A phenylalanine, set in a helix among charged neighbours, marks the site on this target, a 4'-phosphopantetheinyl transferase superfamily protein from an unclassified Streptomyces. Nothing here is measured in a lab: every structure and outcome is a computer prediction.

Target sequence: MAEDVSDAPGDESVLSPAERALIAAALPERRDQFAAGRGCARRAMELLGEEPGPVPADATGAPVWPSGLVGSITHCRGYRAAVLARRADITALGIDAEPNLGLRDGVLELVSSAGERARLRELAALLTHVRVDRLLFSAKEAAYKAWYPLHGIRLGFRDAELTLSGRVCGNGAGGSGNVAEGTFRVRPSERSGAAREFRHEVLHGRWAVRDFLILTAVALE

Starting minibinder, 67 residues: MTLKEFEILLYFLADENNIVSFEAREDGDNFAVILTAYKDPSKPKETDSEEFVVSFENPDELIHYYK

Computed backbone of the complex, before any changes:
Amino acid sequence: MAEDVSDAPGDESVLSPAERALIAAALPERRDQFAAGRGCARRAMELLGEEPGPVPADATGAPVWPSGLVGSITHCRGYRAAVLARRADITALGIDAEPNLGLRDGVLELVSSAGERARLRELAALLTHVRVDRLLFSAKEAAYKAWYPLHGIRLGFRDAELTLSGRVCGNGAGGSGNVAEGTFRVRPSERSGAAREFRHEVLHGRWAVRDFLILTAVALE
Amino acid sequence: MTLKEFEILLYFLADENNIVSFEAREDGDNFAVILTAYKDPSKPKETDSEEFVVSFENPDELIHYYK
């Protein structure tokens, strides 16, 4: 994984013509985030022993990786990252980064089931200093990023049911280590027509919280 | 998704991306959004703002546009 812990503007000069075309009319912040993310992707290729190169997008905006590779790009304020793996080792891959801050009013209800919200209340009692509503949102983002390339079908936020587990780390407070970490499972919702076809498929993810940053990842081997 | 639900998500994402203001409306099967954003997001109080027009077919496109 290649990380960039900054808000520095991305370097657009290293982008290919195809990549520049994707952002030609984009908002200035979107251009910066795109360029920074594609910089992380090039660094991740180097770390994997691959020649760094362009990462265009398909019609939905999903990154198009070089043949034989799978990957995911994420950003939030102060953080950008890309992860790559060989398709021979990893079938599907998704990551998400979020601030450890509560969601804006109304958002949790749009992205979760009542059952998920009930389990989140129980989890919140165990995970001090973790914004569990943001954690669920991030876990769903990571899951969707793995799901789309795997199945070619978009799922809405309520098409998947997540179950999260985790613990506070015993000596991670105030340092560079995690303050909390855990796992989650992703099951297609029985109420969704498209997700119903995959109701027996379970994706597994991992999450970690550094003081102000939530990180989530889904990998299917 | 209703226009009201779309606006809840738009407010959420706008707060996180230095958007000065927005207006959203239904446009056929899509949502049309007029965004006002700072020209230099690293210096939001020191630069002028400008308008951008973006169209989204669904709320997942909105989220993925910013995520």

That phenylalanine is the target's Phe137. Each variant makes replacements in the binder and is compared with the parent, the best design so far.

## Variant D15F

Q: Does D15F compromise predicted binding relative to the parent?

A: Yes, and the variant is set aside. Asp15, in the binder's first helix, forms a salt bridge with the target's Arg104. Phenylalanine cannot pair with that charge, which probably explains the loss, although the variant has no reliable placement to inspect.

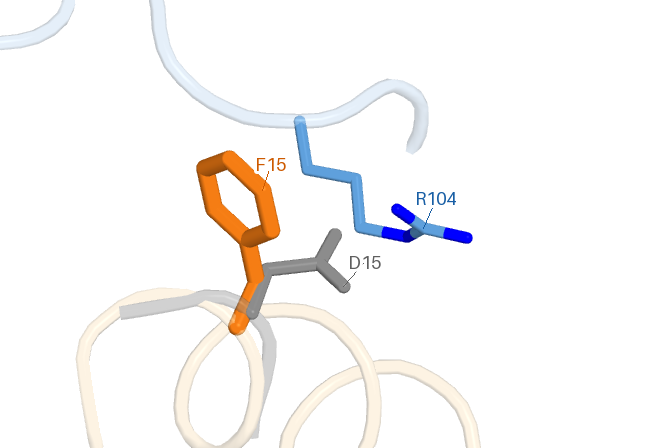
D15F overlaid on the parent's pose near Arg104, with the old side chain gray, the new one orange and target residues blue. Only one of the repeated predictions is pictured each time, with dashes for its possible hydrogen bonds; a bond that most other predictions lack is treated as absent in the text.

## Variant Y66R

Q: Would you call Y66R a gain or a loss for predicted binding?

A: Seemingly a loss, so tyrosine stays. Tyr66, in the second helix, rests against the target's Leu27 and hydrogen-bonds through its backbone to the target's His75. The variant's position is uncertain. Arginine has the same backbone, so the likelier problem is trading an aromatic ring for a charge beside leucine.

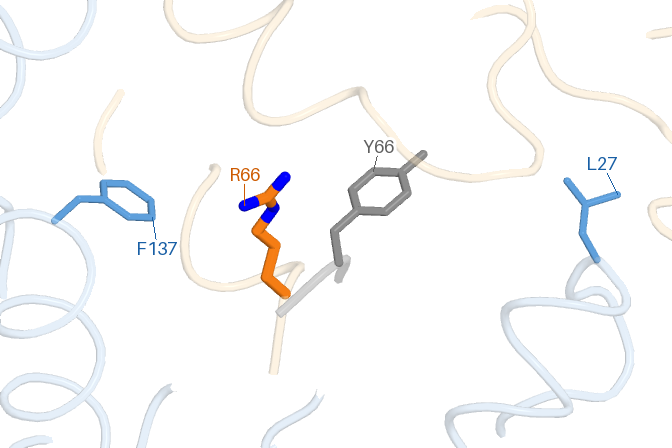
Y66R with the target's Leu27 and Phe137.

## Variant N17H

Q: Hypothetically, would N17H make modelled binding worse or better?

A: Neither, and the parent stays. Loop residue Asn17 only grazes the target's Glu29 and Arg77, whereas histidine settles against Glu29. The binder's Glu61 also gains contact with the target's Arg154, but hydrogen bonds from Asn18 to the target's Glu29 and from Tyr66 to its His75 disappear. These changes may cancel.

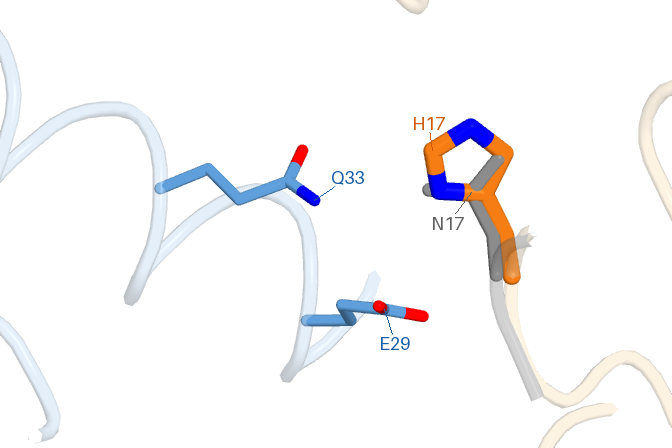
N17H with the target's Glu29 and Gln33.

## Variant F12W, E16R, A37M

Q: Is the design expected to bind worse than the parent after F12W, E16R and A37M?

A: Yes, and all three are dropped. In the first helix, Phe12 nestles among the target's Leu103, Arg104, Val107, Arg134 and Phe137. Glu16 forms a salt bridge with the target's Arg134, despite lying near its Glu98. Ala37, on the second strand, just brushes the target's Leu27.

No dependable complex emerges. Tryptophan might crowd the pocket, or arginine might repel Arg134, but no single replacement can be blamed.

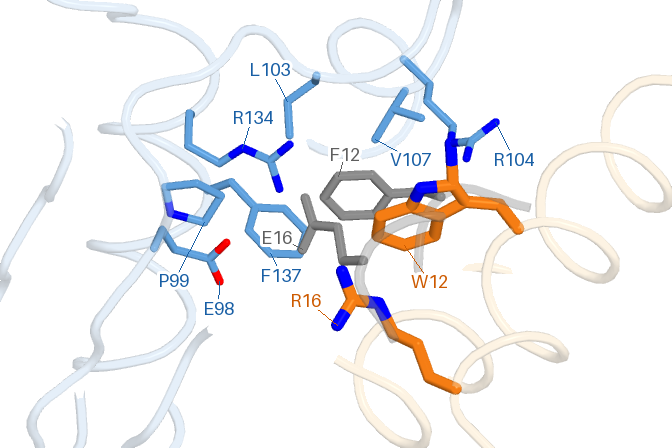
F12W and E16R with target residues including Glu98, Val107, Arg134 and Phe137.

## Variant H64R

Q: Does the H64R variant lose predicted affinity?

A: No, it is about the same, and histidine stays. His64, in the second helix, makes only glancing contact with the target's Glu141. Arginine reaches the target's Tyr144 and hydrogen-bonds to its Leu155 backbone, but also approaches its positive Arg154. Repulsion may offset the new contacts.

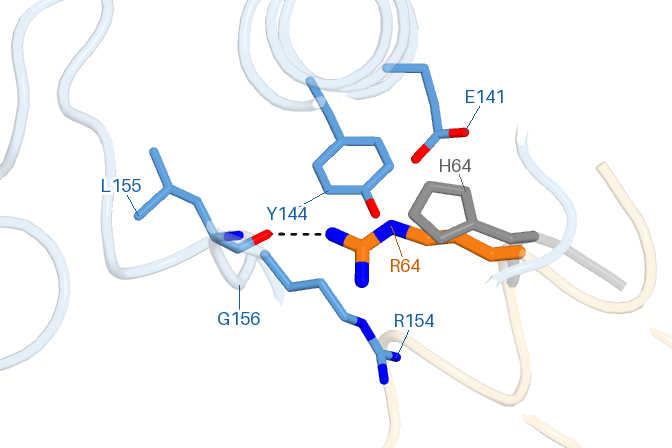
H64R with the target's Glu141, Tyr144, Arg154, Leu155 and Gly156.

## Variant L35Y

Q: Does L35Y sacrifice predicted binding strength?

A: No, strength improves, and this becomes the parent. On the second strand, both leucine and tyrosine lie against the target's Leu27. Elsewhere, Asn18 and the Asp15 backbone gain hydrogen bonds to the target's Arg77, and His64 gains one to its Glu141. The bonds from Glu16 to Arg77 and from Asn18 to the target's Glu29 go, as does Pro41's contact with Glu29. The larger ring may help by shifting how the binder sits.

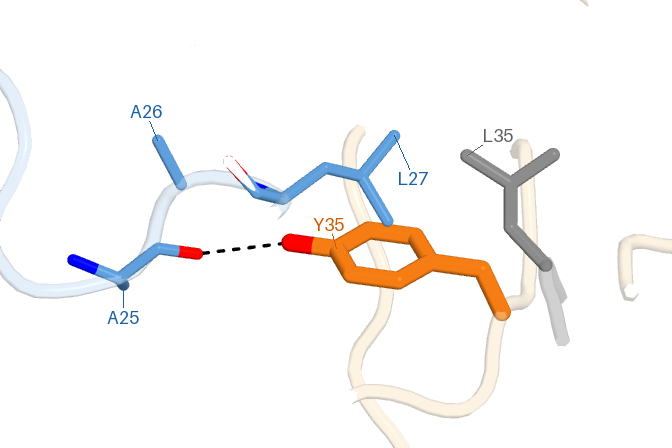
L35Y with the target's Ala25, Ala26 and Leu27.

## Variant I8Y

Q: Does I8Y compromise computed binding?

A: Yes, severely, so isoleucine stays. Ile8, in the first helix, fits against the target's Gly106, Val107 and Leu110. With tyrosine, the binder cannot be placed with confidence. This nonpolar patch probably lacks room for a long ring tipped with a hydroxyl.

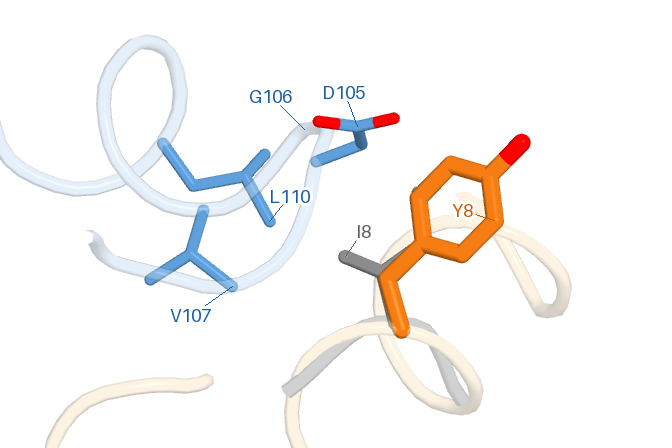
I8Y with the target's Asp105, Gly106, Val107 and Leu110.

## Variant I19E

Q: Is I19E a gain or a loss for modelled binding?

A: Seemingly a gain, and it is carried forward. Isoleucine and glutamate at this loop position both lean on the target's Leu27. Glutamate forms no salt bridge or hydrogen bond with the target, so the contacts leave the improvement unexplained.

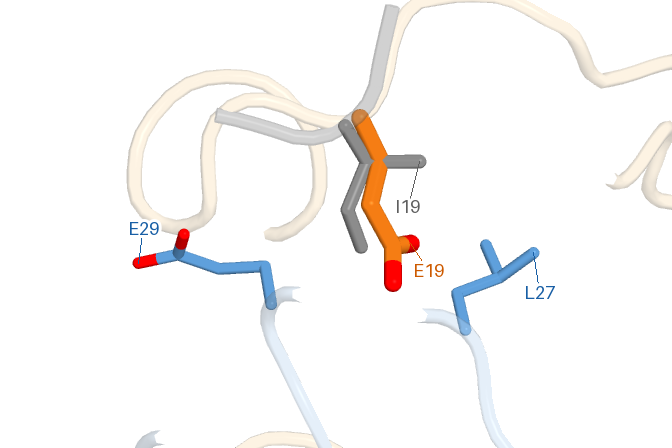
I19E with the target's Leu27 and Glu29.

## Variant D48F

Q: Would D48F make predicted binding worse or better?

A: Better, and it joins the parent. Neither aspartate nor phenylalanine at this third-strand position holds a steady contact with the target in this comparison. The binder's Asn17 does gain a hydrogen bond to the target's His75, so the benefit may be indirect.

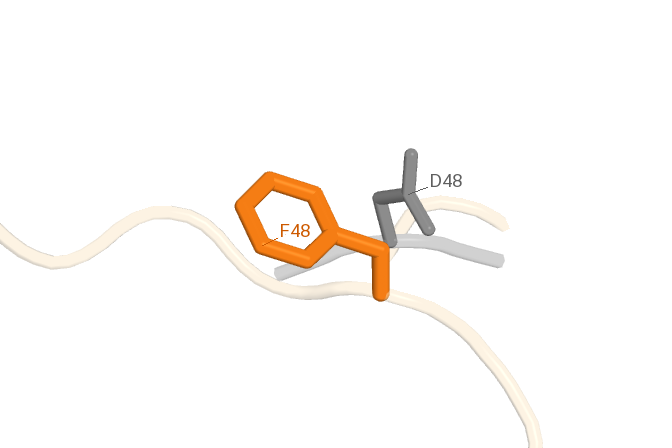
D48F, with no target residue close enough to be drawn.

## Variant E19I, A32V, N58H

Q: Is the design expected to bind worse after E19I, A32V and N58H?

A: No, it is predicted to bind better, and all three are kept. Position 19 returns to isoleucine, now only skimming the target's Leu27. Position 32, on the second strand, has no lasting target contact either way. At loop position 58, histidine lies against the target's Arg154, which asparagine hardly reaches.

Elsewhere, Tyr11 gains contact with the target's Arg104, Asp15 regains its salt bridge to it, and Asn18 again bonds to the target's Glu29. Asn17 loses its bond to the target's His75, while Tyr35 and Phe52 loosen from its Leu27 and Ala25, respectively. No replacement earns the credit alone, but glutamate at 19 is evidently dispensable.

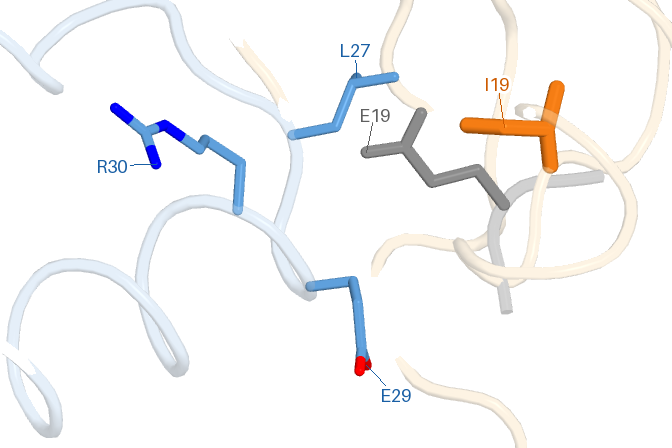
E19I with the target's Leu27, Glu29 and Arg30.

## Variant S49W, E50A, Y65R

Q: Does the variant with S49W, E50A and Y65R lose predicted affinity?

A: Yes, a great deal, and it is discarded. On the third strand, Ser49 grazes the target's Leu27, while Glu50 lies against it and hydrogen-bonds to its backbone. Tyr65, in the second helix, rests on the target's Arg30 and bonds to it through the binder's backbone.

The variant finds no trustworthy placement. Alanine cannot make a side-chain hydrogen bond, arginine could repel Arg30, and tryptophan adds bulk, but their effects cannot be separated.

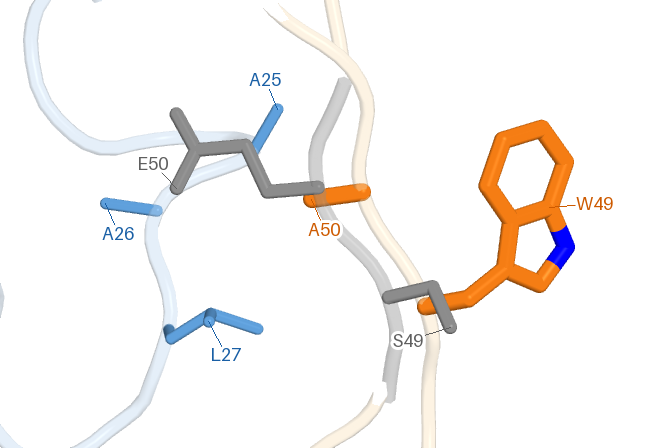
E50A and S49W overlaid on the parent's pose, with the target's Ala25, Ala26 and Leu27.

## Variant Y35D, F48Y, I63G

Q: Do Y35D, F48Y and I63G together sacrifice computed binding strength?

A: Yes, heavily, and the parent stays. In the parent, Tyr35 lightly touches the target's Leu27, Phe48 now meets its Pro28, and Ile63, in the second helix, presses against its Phe137 and Phe157. The variant's position is unresolved. Glycine removes that nonpolar side chain and may weaken the helix, while aspartate puts a charge near leucine. Either could contribute.

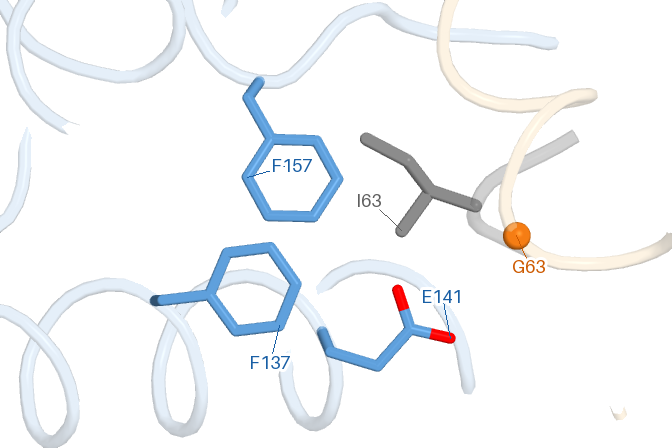
I63G overlaid on the parent's pose, with the target's Phe137, Glu141 and Phe157.

## Variant H64E

Q: Does H64E compromise predicted binding relative to the parent?

A: Yes, greatly, so histidine remains. His64 now hydrogen-bonds to the target's Glu141 and sits against its Tyr144 and Phe157. Glutamate yields no convincing complex. Since arginine was tolerated in an earlier parent, the likely trouble is a negative charge facing Glu141.

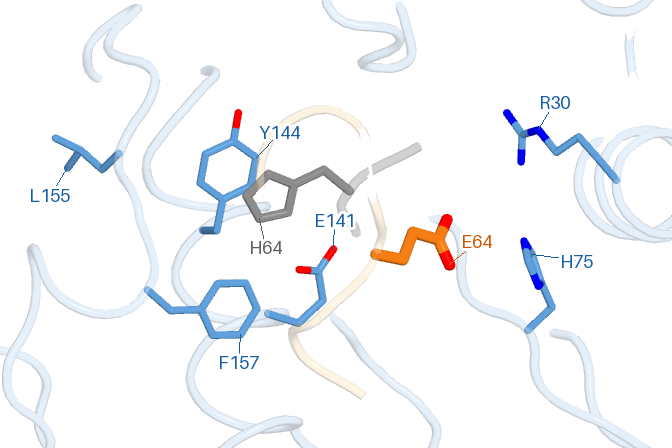
H64E overlaid on the parent's pose, with target residues including Glu141, Tyr144 and Phe157.

## Variant F48Y

Q: Taken alone, is F48Y a gain or a loss for predicted binding?

A: Seemingly a wash, and phenylalanine stays. Phe48 lies against the target's Pro28, whereas tyrosine only brushes its Leu27. Either ring appears acceptable, which suggests that the large predicted loss with Y35D and I63G owes more to one or both of those replacements.

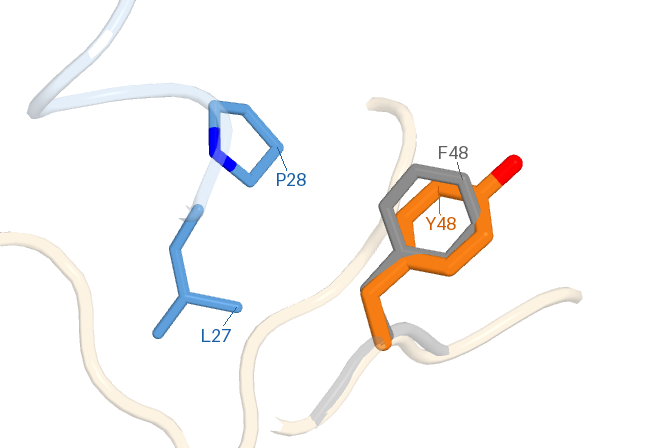
F48Y with the target's Leu27 and Pro28.

## Variant K67L

Q: Would K67L make modelled binding worse or better?

A: Worse, so lysine is retained. The binder's terminal Lys67 forms a salt bridge with the target's Glu98 and lies along its Phe137 and Glu141, though close to its positive Arg134. Leucine keeps the Phe137 contact and a backbone hydrogen bond to the target's Lys145, but gives up Glu98 and Glu141. The binder's Asp60 also loses its bond to the backbone of the target's Phe157. The charge pairing apparently outweighs any repulsion from Arg134.

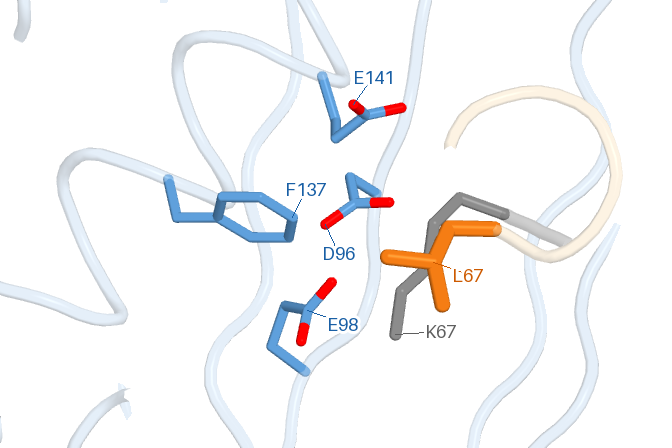
K67L with the target's Asp96, Glu98, Phe137 and Glu141.

## What the target wants

The best design carries A32V, L35Y, D48F and N58H. It is predicted to bind far better than the start, with a confidently modelled interface.

Final sequence: MTLKEFEILLYFLADENNIVSFEAREDGDNFVVIYTAYKDPSKPKETFSEEFVVSFEHPDELIHYYK

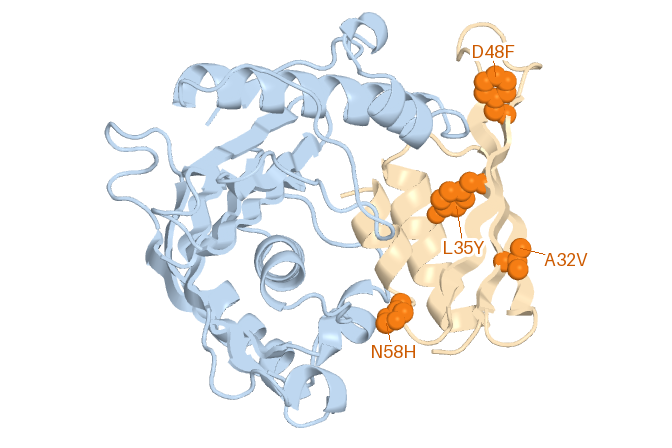
The final complex, target pale blue and binder pale orange, with side chains that differ from the start as orange spheres.

The predictions favor a nonpolar core: the binder's Ile8 and Leu9 against the target's patch around Leu110, Phe12 among its Leu103, Val107 and Phe137, and Ile63 against its Phe137 and Phe157. Around this core they favor complementary charges, with the binder's Asp15, Glu16, Glu61 and Lys67 pairing with the target's Arg104, Arg134, Arg154 and Glu98, respectively. Binder position 64 suits a hydrogen-bond donor near the target's Glu141.

Aromatic residues are favored at binder positions 35 and 48, near the target's Leu27 and Pro28, though their benefit may be indirect. The binder's Glu50 and Tyr65 hold the target's Leu27 and Arg30, but like Phe12, Glu16 and Ile63 they are tested only in combinations.

The predictions argue against a bulky ring at binder position 8, a negative charge at 64, arginine in place of Tyr66, and nonpolar replacements that break the salt bridges at 15 and 67.